User: The target is a transglycosylase SLT domain-containing protein from the Parcubacteria group: MHTIVVTGLLSAMTLFNAQMALVFNQEESVDSKYLEPITFETYVRGYFEEYPVLAEIAKCESGFTHYLKNGSVLRGKANSLDIGVMQINERYHNERAKVLGMNIYNFEGNLSYAKYLYEKEGVKPWGASSKCWRASESIIAKK

The starting design is an 84-residue minibinder: MDKKEIYKLFGSLYDAANDPNFDEKIEKALEIAKKQNKSIRRALLLLKESPEEFINARYNAYKAGIIDDEEELELLKEIAKLLQ

In silico complex, binder last:
Amino acid sequence: MHTIVVTGLLSAMTLFNAQMALVFNQEESVDSKYLEPITFETYVRGYFEEYPVLAEIAKCESGFTHYLKNGSVLRGKANSLDIGVMQINERYHNERAKVLGMNIYNFEGNLSYAKYLYEKEGVKPWGASSKCWRASESIIAKK
Amino acid sequence: MDKKEIYKLFGSLYDAANDPNFDEKIEKALEIAKKQNKSIRRALLLLKESPEEFINARYNAYKAGIIDDEEELELLKEIAKLLQ
Repeated sequence: MHTIVVTGLLSAMTLFNAQMALVFNQEESVDSKYLEPITFETYVRGYFEEYPVLAEIAKCESGFTHYLKNGSVLRGKANSLDIGVMQINERYHNERAKVLGMNIYNFEGNLSYAKYLYEKEGVKPWGASSKCWRASESIIAKK
Repeated sequence: MDKKEIYKLFGSLYDAANDPNFDEKIEKALEIAKKQNKSIRRALLLLKESPEEFINARYNAYKAGIIDDEEELELLKEIAKLLQ
């Protein structure tokens, strides 16, 4: 009888401490943003936090894909000169990107050149996909 | 290390993993990490096995404050130079 009562009290204290630990872990380690799966989408959206429309463009142009499974860079289906995650046309842009020290065939270089290009020309370089990302831009702007 | 440098570091490691010369260079980097830092060696093994999971896992850990050890980030930065 005394052993059962003591065991019961210890179990209740253990459960209470576990509940407090779970609460602290939730507050300290995670909000709903950190509970979601992290993908290249999350990486690209973080990269373009200053210009969120560029992440919508990436979604529409490539689905956040830069390299194929064989390691080669993505090329556009409609225009094979369009390169990588931001579908930057190599004929129009590769020389300028190289002068700026940005390799459009690399993931990081493709993102950084897209940011430069946006700062210079806005969304005009991606006008052909505007039906896709302009609708998403409107939803984001309503926030 | 600031957010811009972190993006550049992880992006450059992802790019290195997709370079034809990676298999040769990563073995040298793994030996260096084995002698200096087990956590970085495990990260490089993930980079070798799945570059996509590497960039996700390391970026998530950085955002969550789990890998903000400046010594480990500087070692990873030096290793990234070897892989370029």

Where does it sit?

Advisor: Binder helices 1 and 4 cover a largely aromatic patch that includes target F40, Y43, Y47, Y67 and F107, with the acidic E49 and E108 nearby. The structures and the effect of every change are computed predictions, not measurements. Each mutant is built on and compared with the reference, meaning the best design so far.

User: Binder I6, in helix 1, has no steady target contact. Suppose I6F is present. Is the mutant predicted to be a poorer binder?

Advisor: No, a far better one, and it becomes the reference. F6 packs on target Y43, probably because a ring reaches where isoleucine cannot. The pose also shifts: binder K3 gains hydrogen bonds to the backbone of target G46 and Y47, while binder Y7, K8 and G11 lose contacts.

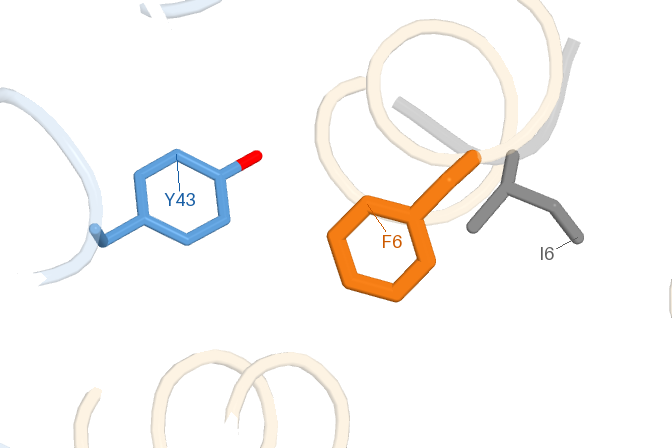
I6F beside target Y43, with the old side chain gray, the new one orange and the target blue. These views use one predicted model apiece and draw its polar contacts as dashes; a bond that most other predictions lack is treated as absent in the text.

User: Binder G11, in helix 1, just grazes target Y43 and E108. Is G11D a predicted gain, loss or neutral for binding?

Advisor: A large loss, with no reliable placement on the target. Glycine probably lets the helix lie close, whereas aspartate adds bulk and a negative charge near target E108.

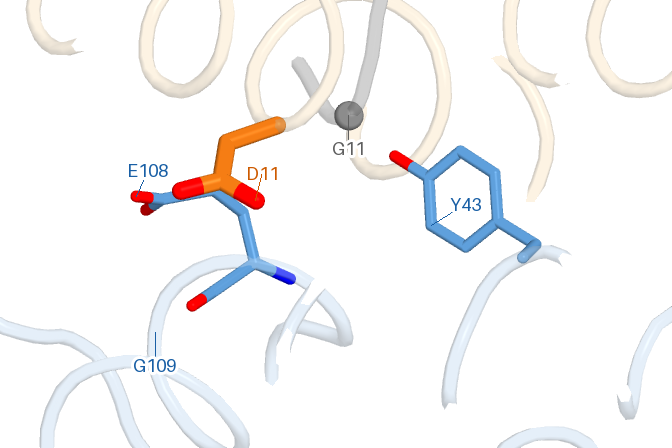
G11D overlaid beside target Y43, E108 and G109.

User: In helix 1, binder Y14 packs on target F40, Y67 and F107, and binder N18 on target Y67. Does Y14W/N18L retain less predicted affinity than the reference?

Advisor: Yes, far less, and its pose is uncertain. Tryptophan may be too large for the space among those rings, but the two changes cannot be separated.

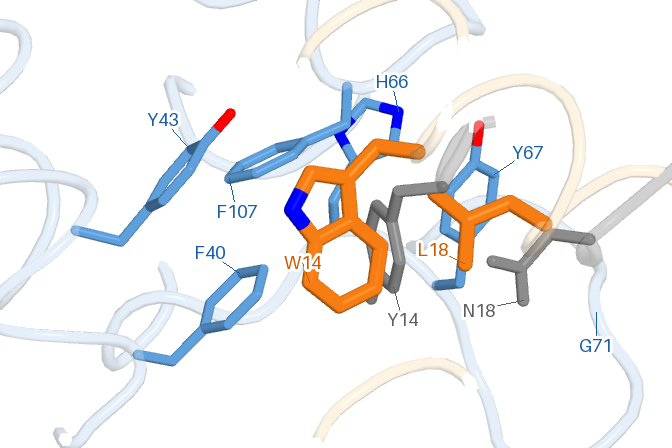
Y14W/N18L overlaid near target F40, Y67 and F107.

User: Binder N60, in helix 4, hydrogen-bonds to the backbone of target E36 and packs on target I38. Does N60Q improve predicted affinity?

Advisor: No, it is steady, so the reference stays. The pose shifts, Q60 has no lasting contact, and binder A57 leaves target F16. Those contacts appear dispensable.

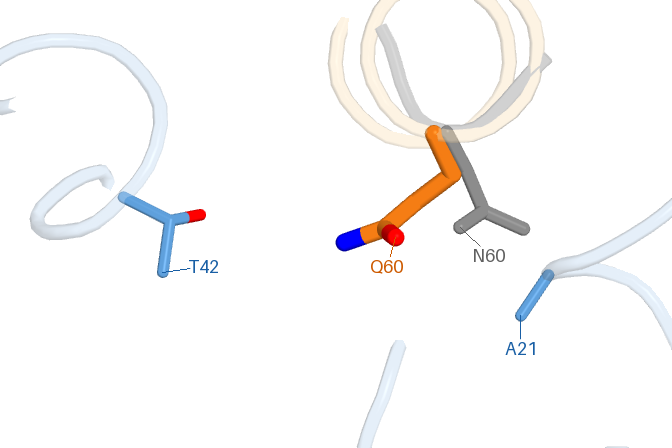
N60Q near target A21 and T42.

User: Suppose that same asparagine, next to target E36 and I38, changes by N60D instead. Is the binder expected to be poorer?

Advisor: Yes, far poorer, with no dependable pose. Since glutamine gives up the contacts harmlessly, the likelier problem is a negative charge near target E36 and E28.

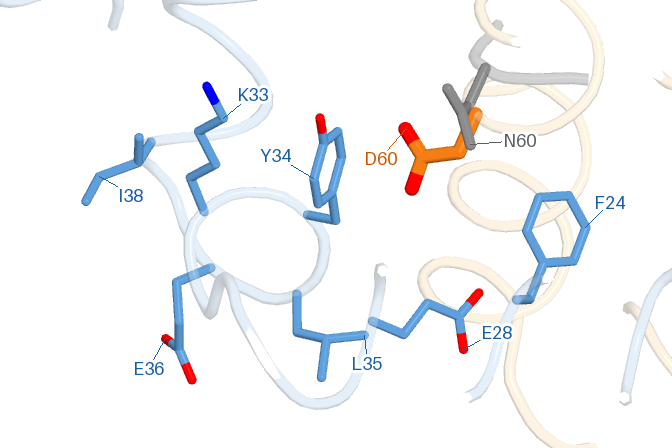
N60D with nearby target residues, including E28, E36 and I38.

User: Back to binder Y14, against target F40, Y67 and F107. Label Y14F as a predicted gain, loss or neutral.

Advisor: Neutral, and it is not adopted. F14 packs on the same rings, which suggests that the aromatic ring does the work and the hydroxyl adds little.

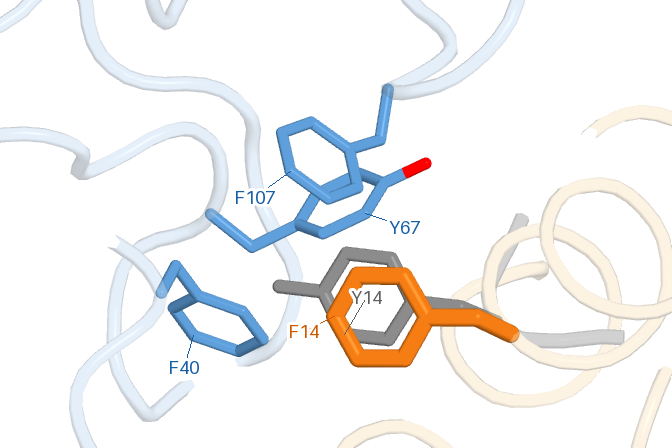
Y14F among target F40, Y67 and F107.

User: Binder A64, in helix 4, packs on target Y34. Does A64W keep less predicted affinity?

Advisor: Yes, it keeps less. W64 only brushes target Y34 and L35. The large ring apparently cannot settle where a methyl group fits, so more hydrophobic surface does not bring more packing.

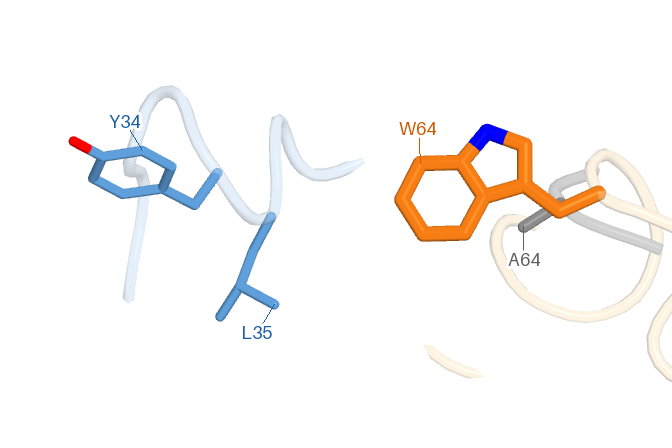
A64W beside target Y34 and L35.

User: Binder D15, in helix 1, hydrogen-bonds to target Y67 and the backbone of target F107 and E108, and packs on N106 and F107 there. Does D15N raise predicted affinity?

Advisor: No, it drops sharply, and no convincing pose remains. Asparagine has nearly the same shape, so the carboxylate probably matters. Its charged oxygens suit the backbone NH groups at the start of a target helix, and an amide replaces one of those acceptors with a donor.

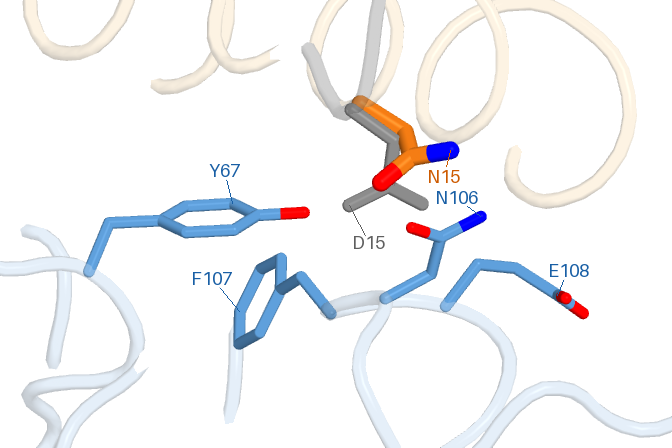
D15N overlaid beside target Y67, N106, F107 and E108.

User: Binder Y14 lies against target F40, Y67 and F107, and binder R58, in helix 4, against target M13 and F16. With Y14M/R58L, is the binder predicted to be poorer?

Advisor: Yes, much poorer, and it cannot be placed with confidence. Flexible methionine may be a weak substitute for a flat ring, but losing the long, charged arginine could matter too.

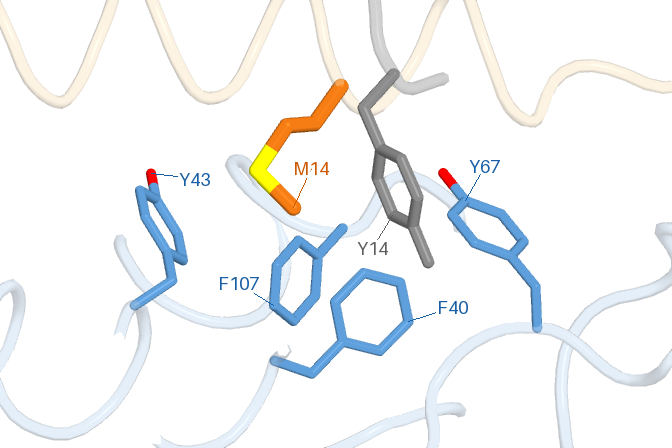
Y14M near target F40, Y43, Y67 and F107.

User: Binder N18 packs on target Y67. Is N18F a predicted gain, loss or neutral?

Advisor: A gain, and the reference now carries I6F/N18F. F18 packs on target Y67 and also G71, plausibly because a ring covers this loop better than a small amide. As the pose shifts, binder Y59 gains a hydrogen bond to the backbone of target T42, and binder A57 leaves target F16.

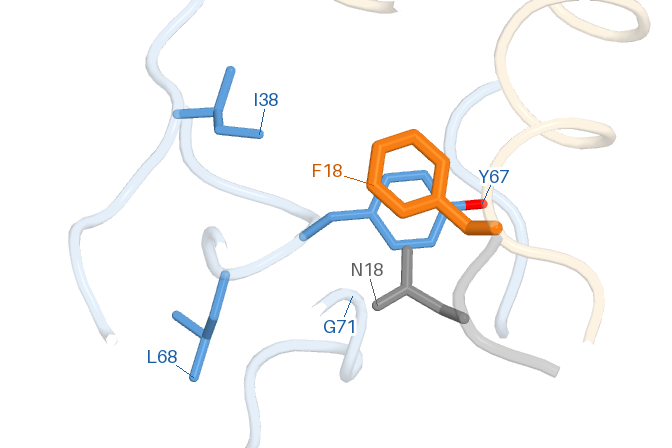
N18F near target I38, Y67, L68 and G71.

User: In this reference, binder S12 in helix 1 lightly touches target E108, and binder N60 has no steady contact. Does S12Q/N60Q hold less predicted affinity?

Advisor: No, about the same, and neither change is kept. In a shifted pose, Q12 makes no stable contact and Q60 skims target Q19. Both positions seem peripheral enough to accept a longer neutral side chain.

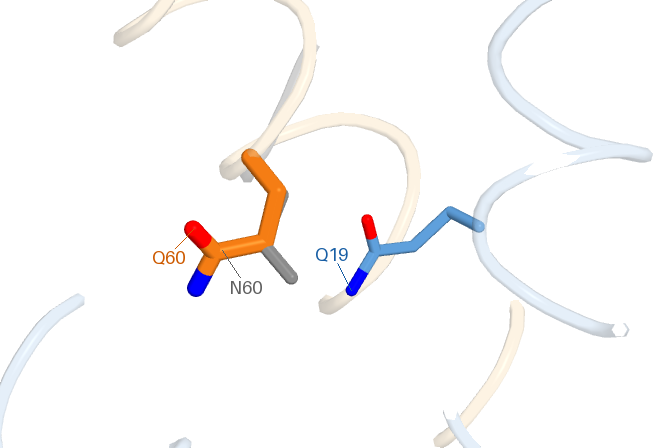
N60Q beside target Q19.

User: In helix 4, binder N56 grazes target F40, while binder N60 has no regular partner. Does N56S/N60Q improve predicted affinity?

Advisor: No, it drops. Both new residues pack on target I38, but the pose moves and binder Y59 loses its hydrogen bond to target T42. N60Q is tolerated in other mutants, so N56S is the suspect, although it is not tested alone.

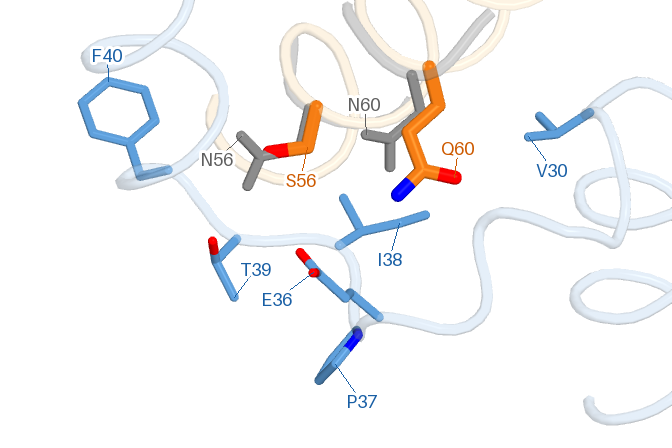
N56S/N60Q near target E36, P37, I38, T39 and F40.

User: Binder Y59, in helix 4, has that bond to the backbone of target T42 and packs on target T42 and Y43. Suppose Y59H is present. Is a poorer binder predicted?

Advisor: No, one about as good, and the reference is unchanged. H59 keeps the packing without the hydrogen bond, and the shifted pose also breaks the bond from binder Y7 to the backbone of target Y43. Ring packing seems to count for more than either bond, so losing the T42 bond may not explain the previous mutant.

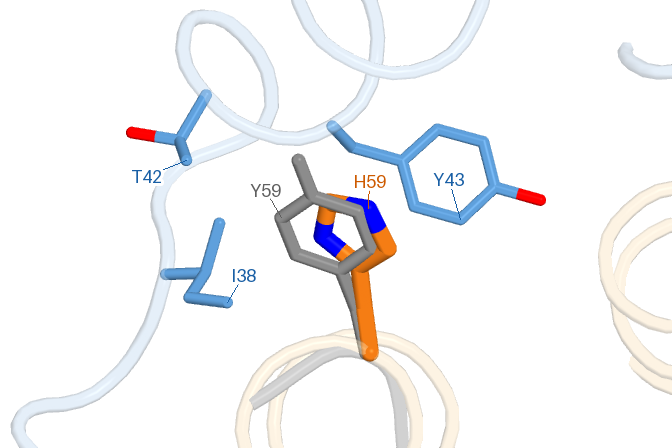
Y59H near target I38, T42 and Y43.

User: Binder D15 still bonds to target Y67 and the backbone of target F107 and E108. How is D15Q labelled in the predictions: gain, loss or neutral?

Advisor: A large loss, with no trustworthy pose. Glutamine lacks the charge, as asparagine does, and its extra length probably makes the backbone bonds harder to form.

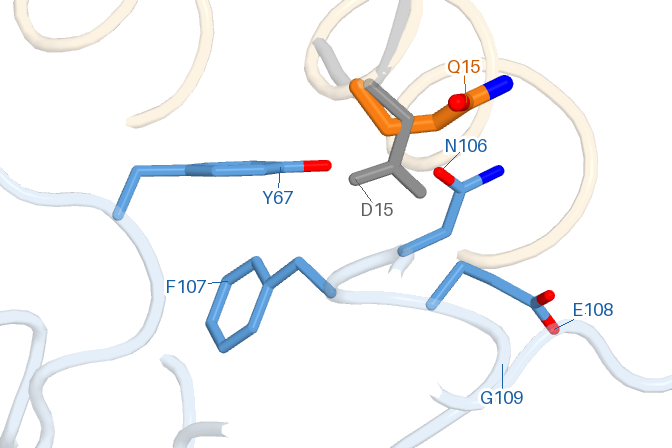
D15Q overlaid near target Y67, N106, F107 and E108.

User: Binder S12 skims target E108, and binder F54, in helix 4, has no steady target contact. Does S12Q/F54S retain less predicted affinity?

Advisor: Yes, far less, and the pose is unresolved. Interface contacts do not explain this. S12Q is tolerated alongside N60Q, which points toward F54S without isolating it. The phenylalanine may support the binder's own fold.

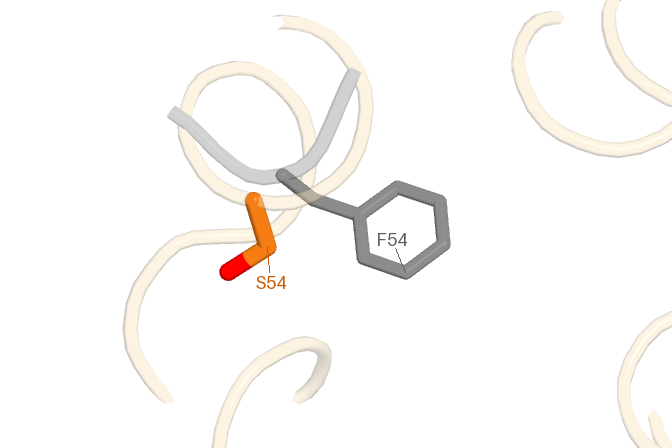
F54S overlaid, with no target residue close enough to draw.

User: Binder K8, in helix 1, forms a salt bridge with target E108 in this reference. Does K8R increase predicted affinity?

Advisor: No, it holds steady, and K8 stays. The pose shifts and R8 makes only slight contact with target E108. That particular salt bridge seems unnecessary, at least while a positive charge stays nearby.

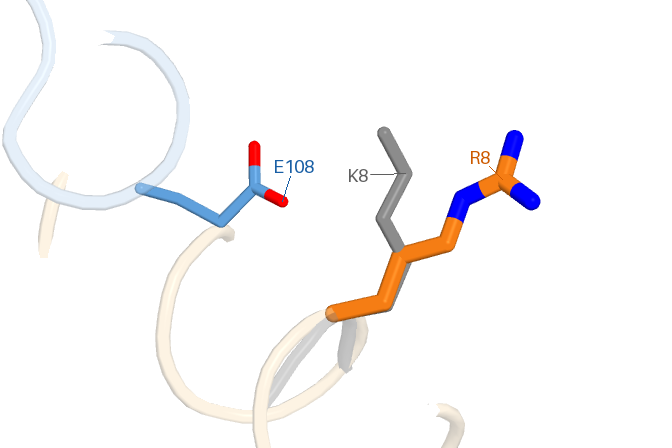
K8R beside target E108.

User: Binder D15 bonds to target Y67, F107 and E108, and binder E53, in helix 4, brushes target F24. Is D15V/E53L expected to make a poorer binder?

Advisor: Yes, a far poorer one. It adopts a different pose, with V15 on target F40, Y43 and F107 and no steady contact for L53. Valine's side chain cannot hydrogen-bond, so the result fits the other changes at position 15, though E53L may contribute.

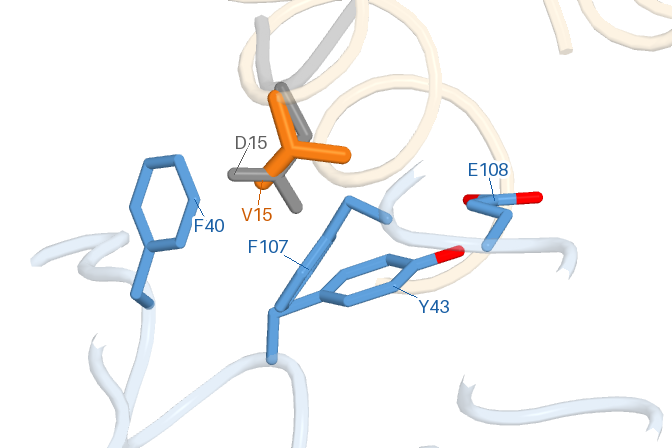
D15V near target F40, Y43, F107 and E108.

User: Binder L45, in helix 3, has no steady target contact, and binder I55, in helix 4, packs on target F40 and Y43. Is L45E/I55L a predicted gain, loss or neutral?

Advisor: A gain, and both changes join the reference. In a shifted pose, L55 keeps target F40 and Y43 and also reaches F107, while E45 has no lasting contact. Leucine branches farther from the backbone and may fill this hollow better, but neither change is tested alone.

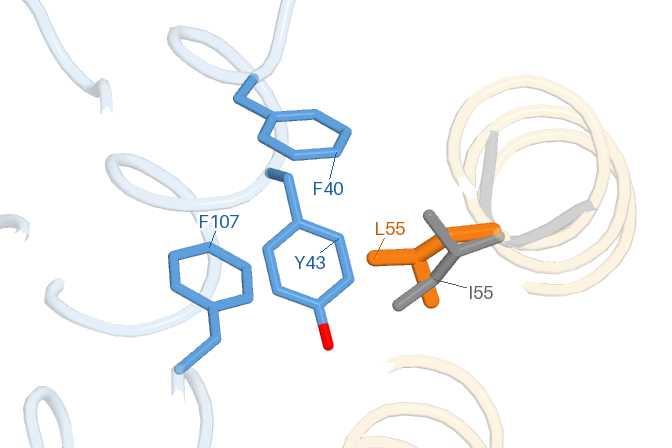
I55L among target F40, Y43 and F107.

User: Binder E53 now has no steady target contact. Does E53S retain less predicted affinity?

Advisor: No, about the same, so it is not carried forward. The pose shifts, but S53 finds no partner either, suggesting that this position contributes little to the interface.

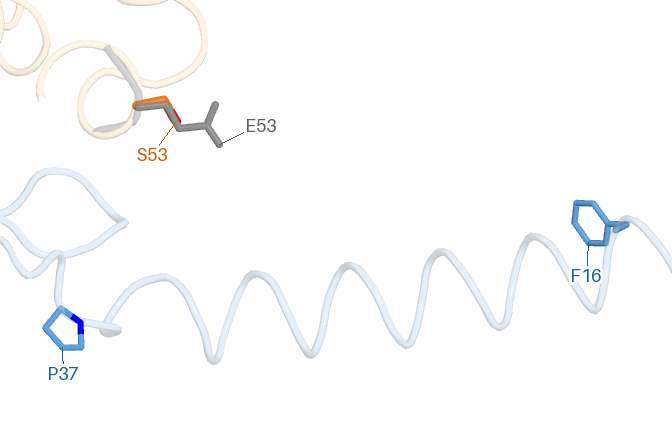
E53S near target F16 and P37.

User: Which design is best overall?

Advisor: The I6F/N18F/L45E/I55L mutant, which has a confidently modelled interface and is predicted to bind far better than the start: MDKKEFYKLFGSLYDAAFDPNFDEKIEKALEIAKKQNKSIRRALELLKESPEEFLNARYNAYKAGIIDDEEELELLKEIAKLLQ

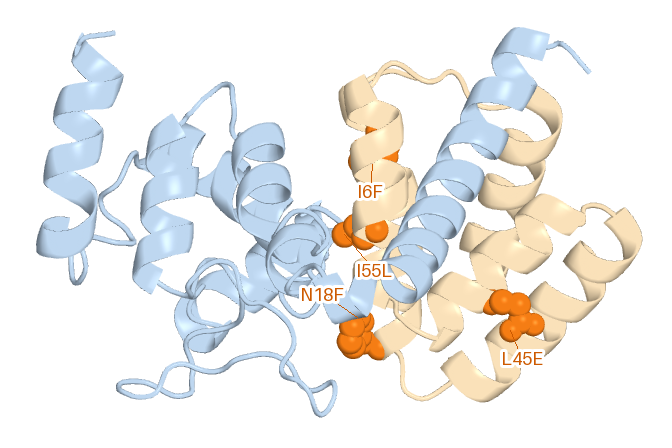
The final complex, with the target pale blue, the binder pale orange and the changed side chains as orange spheres.

User: What does this target want from a binder?

Advisor: The predictions favor well-fitted nonpolar side chains on its aromatic patch. That means tyrosine or phenylalanine at binder 14 against target F40, Y67 and F107, phenylalanine at 18 over target Y67 and G71, and a ring at 59 against target T42 and Y43. Leucine at 55 is favored together with E45. Phenylalanine at 6 is strongly favored, although it has no steady contact in the final model and may act partly through the pose.

The most demanding polar position appears to be binder 15, where every mutant lacking aspartate fares far worse. Binder K3 and Y7 bond to the target backbone around Y47, with K3 also pairing with target E49, though neither is varied. Binder 8 accepts lysine or arginine.

The predictions argue against aspartate at binder 11 or 60, both near target acids, and against tryptophan at 64. With less certainty, since they come only in pairs, they also disfavor tryptophan or methionine at binder 14 and serine at 54 or 56.